Researcher: An aspartate, carrying a negative charge beside a run of aromatic and aliphatic strand residues, marks this site on an Ogr/Delta-type zinc finger domain-containing protein from Eubacteriales.

The target sequence is: MNLKNPINHNCNIKCPKCNHTYLYDFKIEDIKKSTPRKSSVKNSYEFLTYLICKNPLCNYDIEIKGQVIENPSNILDSIKITSIK

The starting minibinder, 72 residues long, is: GRLVARARRLDDGWLRVLIHREDDYNARLVYVRAPLSADEIRVRFEGRDLLFRADYRYRDYRDYYYRYVLDQ

The predicted pose of the binder on its target:
Amino acid sequence: MNLKNPINHNCNIKCPKCNHTYLYDFKIEDIKKSTPRKSSVKNSYEFLTYLICKNPLCNYDIEIKGQVIENPSNILDSIKITSIK
Amino acid sequence: GRLVARARRLDDGWLRVLIHREDDYNARLVYVRAPLSADEIRVRFEGRDLLFRADYRYRDYRDYYYRYVLDQ
């Protein structure tokens, strides 16, 4: 499922290969809803994106997984990074 | 910036391909049926059919990935 309006997120990411930390500004566009079976005002979406390490000597392909939380529905509450590989 | 692709071998006949612009660190993943040694890969990306050609100046054999540049 693609978001109608991409969400921009700005955060520090530590590269798992070179261990250097860089600030990224990336778009969250392709998400999967993980809302509970019953309807609720709070929605949770999972996302997966890929970043290129900014260290020119490293150039590693970083896999970012996270969650977008809406509370109430259609109102962005928070974005959490759950995995950096 | 121009579109480039970074391909890694997955299984026999499949590539894991990350597409990004040279000035953009945010990449998009596609899977392509082609051997890693392919001179060209064809990708359906953002509603477009794109042809990428191998850029033999930038190869990293240690990580088994190849750089491709959009054919214009």

How do they meet?

Modeller: The structures and binding effects here, however believable, are computed rather than measured. That aspartate is target Asp61, which forms salt bridges with binder Arg6, Arg8 and Arg16. Binder Tyr25 and Ala27 pair backbone to backbone with target Ile52 and Tyr50. Binder Leu18 and Leu29 lean on that tyrosine, and His20 on the isoleucine. Binder Asn26 lies against target Phe26 and Leu51 and hydrogen-bonds to Thr49.

Researcher: What happens with valine in place of the binder's Leu18, methionine in place of His20 and methionine in place of Ala27?

Modeller: That design scores far below the start. It has no reliable pose, so its contacts are unknown. All three strand positions originally touch target Tyr50 or Ile52, and reshaping them may spoil the fit.

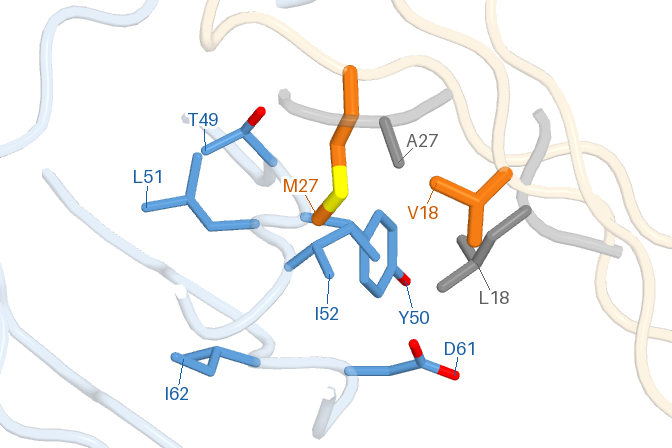
Binder Met27 and Val18 are overlaid on the starting pose near target Tyr50, Ile52 and Asp61, with old side chains gray, new ones orange and target residues blue. The close-ups each come from a single predicted structure, whose polar contacts are dashed; only those that persist from model to model count as bonds in the text.

Researcher: And proline in place of Asp24, with tyrosine in place of Arg59?

Modeller: Predicted binding is much weaker, and the placement is uncertain. Neither binder loop residue has a lasting target contact to lose, so contacts don't explain it. Proline might distort the backbone beside binder Tyr25.

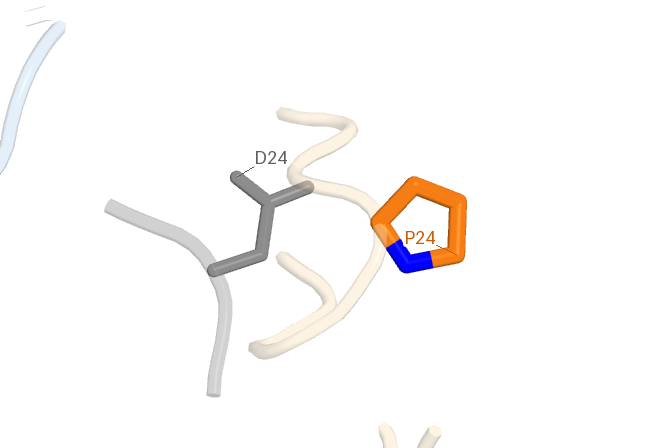
Proline in place of binder Asp24 is overlaid on the starting pose, with no target residue close enough to draw.

Researcher: What about glutamate in place of both Arg8 and Tyr25?

Modeller: This scores far below the start, without a dependable pose. The first swap turns a partner of target Asp61 into a like charge. The second removes a ring lying against target Tyr24, Ile52 and Lys54. Either could hurt.

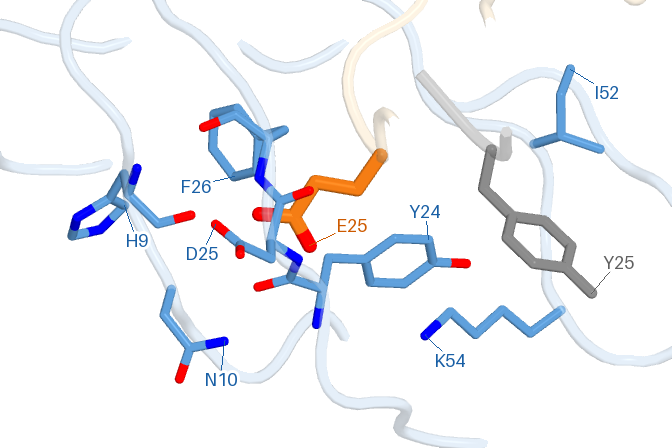
Glutamate in place of binder Tyr25 is overlaid on the starting pose near target Tyr24, Ile52 and Lys54.

Researcher: Phenylalanine in place of Leu18, and tyrosine in place of Asn26?

Modeller: Predicted binding is weaker, with no clear docking. The rings may crowd the strands, and binder Asn26's amide is no longer there to bond with target Thr49.

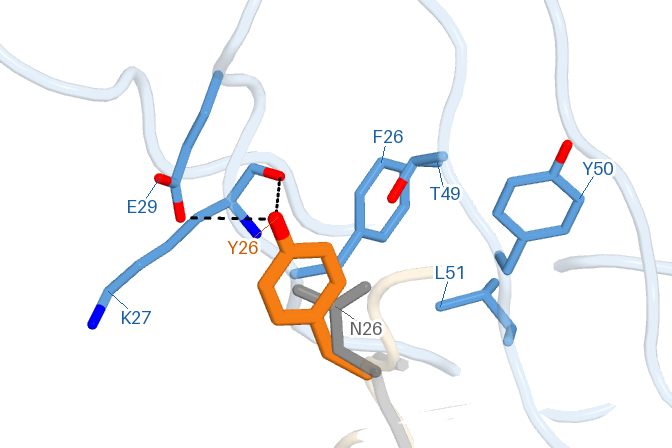
Tyrosine in place of binder Asn26 appears with target Phe26, Thr49 and Leu51.

Researcher: Tyrosine in place of Ala27, glycine in place of Leu29 and lysine in place of Tyr65?

Modeller: The design scores far below the start, and its pose is unresolved. Binder Ala27 and Leu29 both originally meet target Tyr50, so enlarging one and stripping the other plausibly upsets their strand. Binder Tyr65 only grazes target Asn59.

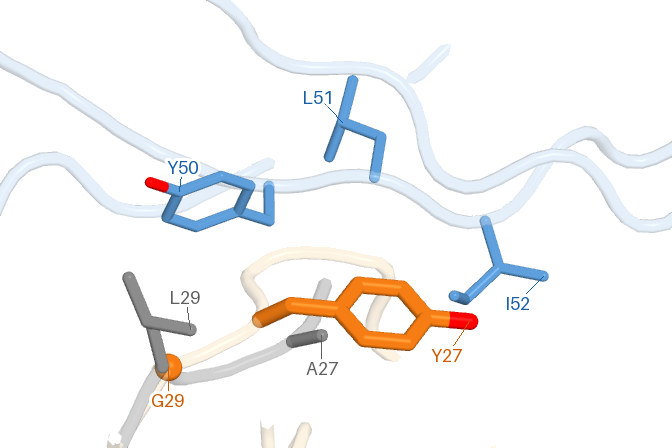
Binder Tyr27 and Gly29 are overlaid on the starting pose beside target Tyr50, Leu51 and Ile52.

Researcher: Isoleucine in place of Leu18, with valine in place of Leu29?

Modeller: Predicted binding is weaker. Both leucines touch target Tyr50, and their replacements stay hydrophobic but branch nearer the backbone. Shape may matter, though there is no trustworthy pose to show how.

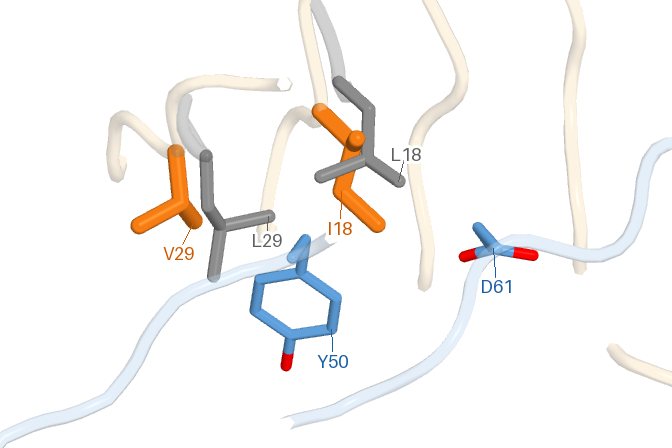
The new binder Ile18 and Val29 appear with target Tyr50 and Asp61.

Researcher: Alanine in place of Leu18, glycine in place of Tyr25 and aspartate in place of Glu46?

Modeller: It scores far below the start and can't be placed reliably. The first two swaps remove bulk that covers target Tyr50, Tyr24 and Ile52, a likely cost. Binder Glu46, in a loop, has no regular target partner.

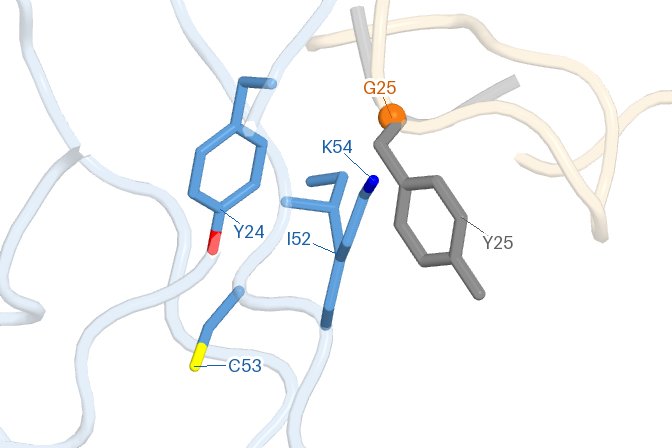
Glycine in place of binder Tyr25 appears with target Tyr24, Ile52 and Lys54.

Researcher: Aspartate in place of Leu10, and glutamine in place of Asn26?

Modeller: This scores far above the start and becomes the current lead, with both swaps carried forward. Binder Gln26 keeps the contacts with target Phe26, Leu51 and Thr49 and adds a hydrogen bond to the backbone of target Lys27, probably through its extra methylene of reach. Binder Arg28 also gains a salt bridge to target Asp30. Binder position 10 makes no lasting contact either way, but its contribution can't be separated.

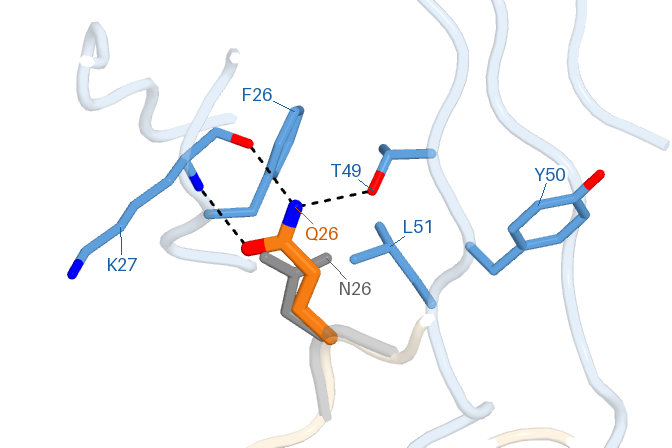
Glutamine in place of binder Asn26 appears with target Phe26, Lys27, Thr49 and Leu51.

Researcher: Valine in place of Leu29, arginine in place of Tyr61 and glutamate in place of Leu70?

Modeller: Predicted binding is stronger, so all three swaps join the current lead. Binder Val29 still touches target Tyr50, while binder Leu18 shifts from that tyrosine to target Ile52, which binder Ala27 now meets too. The smaller valine may let the strands settle differently. The two loop swaps have no persistent target contacts, though they could help indirectly.

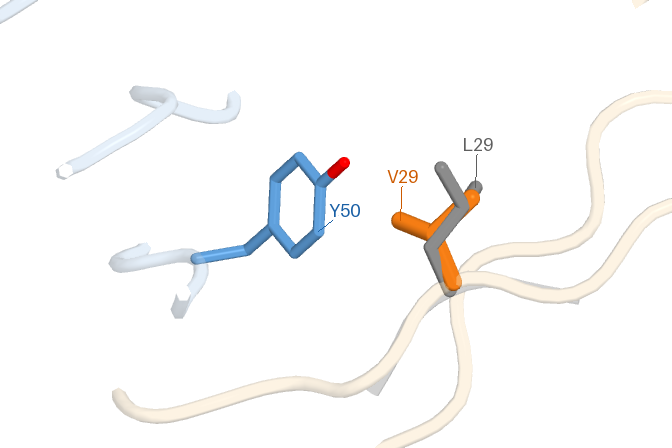
Valine in place of binder Leu29 appears with target Tyr50.

Researcher: Valine in place of Arg6, arginine in place of Leu18 and alanine in place of Arg62?

Modeller: That scores far below the current lead. Valine loses binder Arg6's hydrogen bond to the backbone of target Asn59. Binder Arg18 supplies one instead, but Arg8 loses its salt bridge to target Asp61, perhaps through crowding of positive charges. Alanine removes a like charge near target Lys17 without rescuing the design.

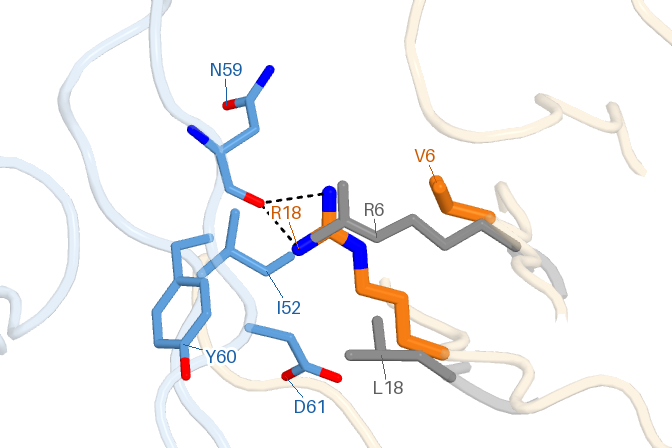
The new binder Arg18 and Val6 appear with target Ile52, Asn59 and Asp61.

Researcher: Aspartate in place of Arg62, with leucine in place of Glu70?

Modeller: Predicted binding is weaker. The positive charge near target Lys17 goes, but the aspartate gains no steady partner. Binder Arg6 leaves target Asn59 for Ile52, which binder Leu18 releases, and binder Tyr64 meets target Tyr60. Any effect of these loop swaps seems indirect.

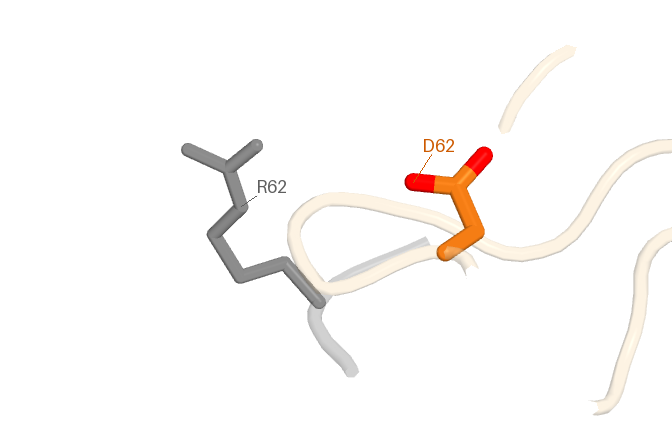
Aspartate in place of binder Arg62 is shown with the old binder overlaid on the new pose and no target residue within drawing range.

Researcher: Alanine in place of Arg16, phenylalanine in place of Gln26 and proline in place of Arg62?

Modeller: The result scores far below the current lead. Alanine gives up a salt bridge to target Asp61. The new ring rests against target Phe26, Lys27 and Leu51 but cannot make glutamine's hydrogen bonds. These polar losses probably outweigh any relief from removing the charge near target Lys17.

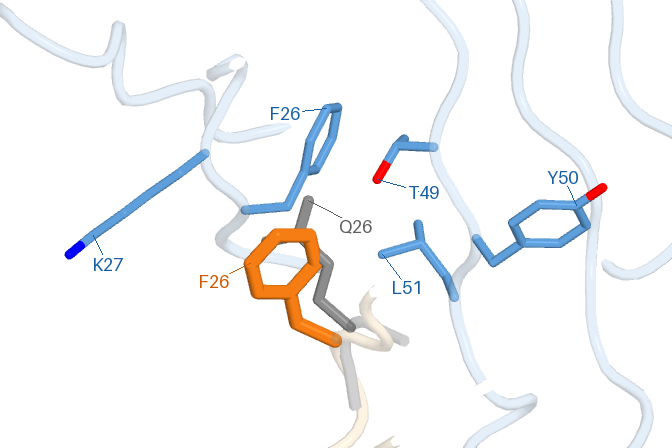
Phenylalanine in place of binder Gln26 appears with target Phe26, Lys27, Thr49 and Leu51.

Researcher: Leucine in place of Arg6, and lysine in place of Tyr25?

Modeller: It scores below the current lead. Lysine keeps tyrosine's neighbours and the backbone bond to target Ile52, its long stem presumably standing in for the ring. Leucine loses target Asn59, although binder Arg8 takes up a bond to that backbone. Either swap may carry the cost.

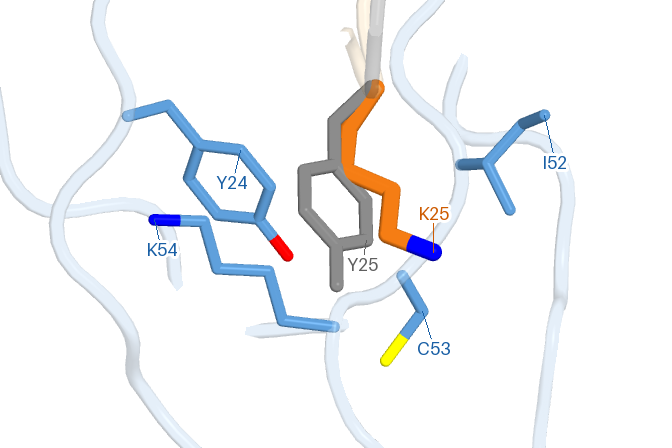
Lysine in place of binder Tyr25 appears with target Tyr24, Ile52 and Lys54.

Researcher: Leucine in place of Arg6, now with arginine in place of His20?

Modeller: Predicted binding is much weaker. Leucine again misses target Asn59. Binder Arg20 only brushes target Ile52, and binder Leu18 and Ala27 stop nestling against it too. That suggests the compact histidine suits this hydrophobic spot better than a long, charged chain.

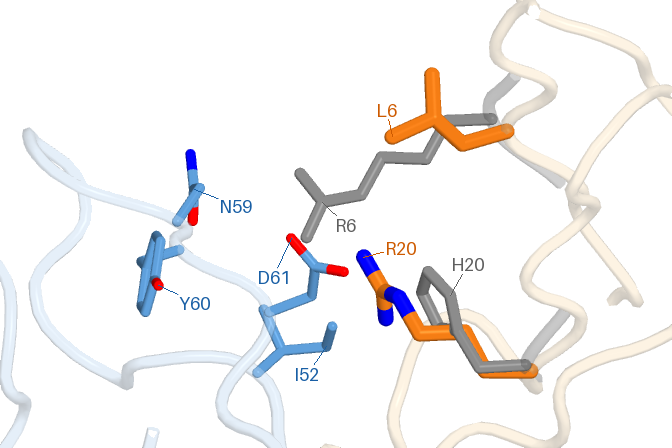
The new binder Leu6 and Arg20 appear with target Ile52, Asn59 and Asp61.

Researcher: Asparagine in place of Arg16, and leucine in place of Arg28?

Modeller: This design scores far below the current lead. The short, neutral asparagine loses the salt bridge to target Asp61 and merely skims Tyr50. Binder Arg6 pairs with the aspartate instead, but packing around target Ile52 thins. Binder position 28 has no lasting contact in either design, making the loss of Arg16 the likelier cause.

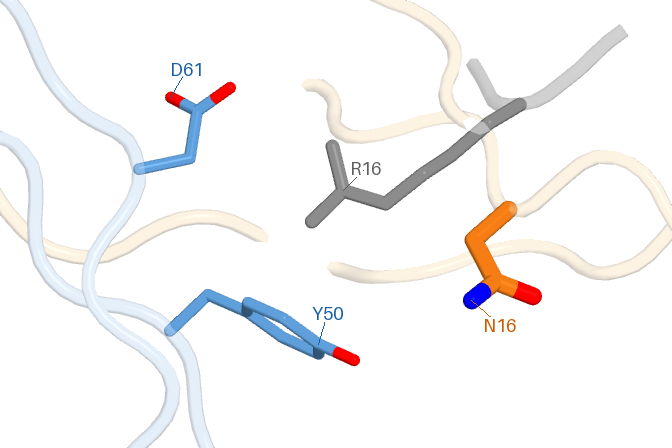
Asparagine in place of binder Arg16 appears with target Tyr50 and Asp61.

Researcher: Asparagine in place of Gln26, with glycine in place of both Arg61 and Arg62?

Modeller: Predicted binding is far weaker. The shorter amide keeps only target Phe26, losing Leu51 and the hydrogen bonds to Lys27 and Thr49. That fits a need for reach, although adjacent glycines might also loosen the binder's loop.

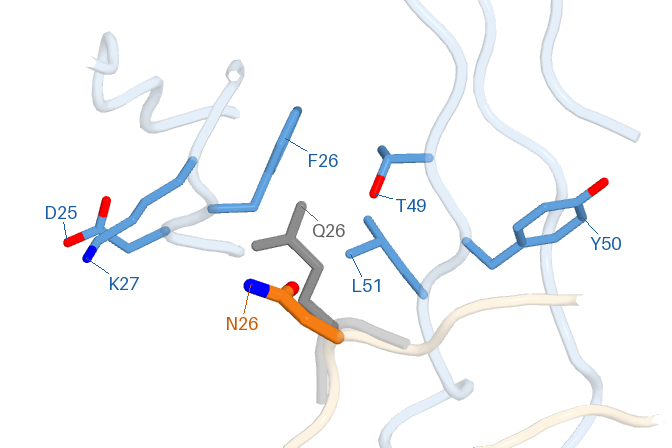
Asparagine in place of binder Gln26 appears with target Phe26, Lys27, Thr49 and Leu51.

Researcher: Isoleucine in place of Leu18, and glycine in place of Arg62?

Modeller: The pair scores below the current lead. Isoleucine touches target Asp61 but misses Ile52, and binder Arg6 no longer rests against target Asn59. Leucine's branching may fit better, though the glycine, which drops the charge near target Lys17, clouds the comparison.

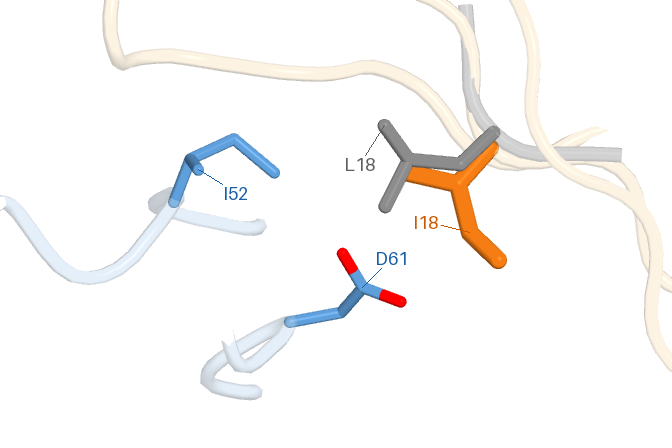
Isoleucine in place of binder Leu18 appears with target Ile52 and Asp61.

Researcher: Leucine in place of both Ala5 and Val29, with aspartate in place of Arg62?

Modeller: Here predicted binding is weaker. Binder Leu29 still meets target Tyr50, but binder Leu18 slips from target Ile52 back to Tyr50, reversing the shift that accompanies valine. The other two new residues hold no target contact, yet may share responsibility.

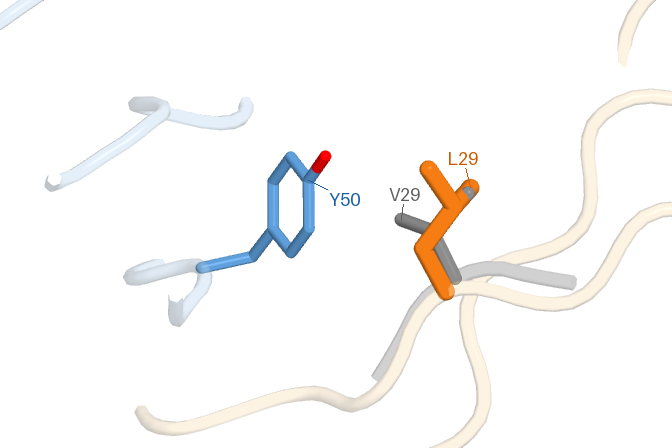
Leucine in place of binder Val29 appears with target Tyr50.

Researcher: Glutamine in place of Leu18, tyrosine in place of His20 and leucine in place of Arg62?

Modeller: That scores far below the current lead. Both new strand residues still touch target Ile52, while the loop leucine finds no partner. Glutamine adds a hydrogen bond to target Asp61, but binder Arg8 loses its salt bridge there, and Arg6 its close fit against target Asn59. A neutral bond may be a poor trade for a charged pair.

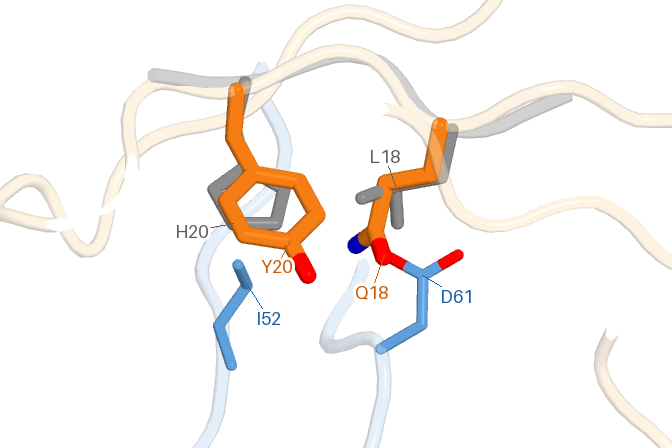
The new binder Gln18 and Tyr20 appear with target Ile52 and Asp61.

Researcher: Which design is best overall?

Modeller: The current lead, carrying Asp10, Gln26, Val29, Arg61 and Glu70. It scores far above the start, and its interface is predicted with confidence.

Its sequence is: GRLVARARRDDDGWLRVLIHREDDYQARVVYVRAPLSADEIRVRFEGRDLLFRADYRYRDRRDYYYRYVEDQ

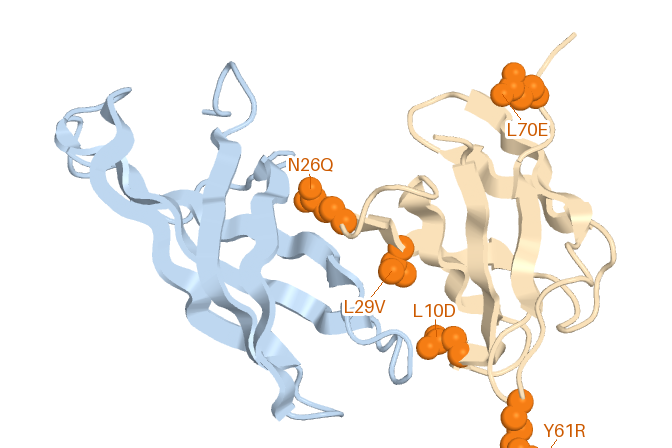
The whole final complex shows the target in pale blue and the binder in pale orange, with side chains that differ from the start as orange spheres.

Researcher: So what does this target want from a binder?

Modeller: The predictions favor backbone pairing from binder positions 25 and 27 to target Ile52 and Tyr50. Between them, binder position 26 does best with glutamine, an amide long enough to reach both target Thr49 and the Lys27 backbone. Arginines are favored at binder positions 8 and 16 for target Asp61, and at binder position 6 for the backbone of target Asn59. For packing, the preferred binder residues are Leu18, His20, Tyr25 and a small Ala27 around target Ile52, with binder Val29 against target Tyr50.

The predictions disfavor removing those arginines, reshaping Leu18 or making it polar, and putting rings at binder positions 26 or 27 or glycine at 25 or 29. Binder Arg62 looks awkward near target Lys17, yet every design replacing it scores below the current lead. Because the swaps always come in groups, each single-position preference remains an inference.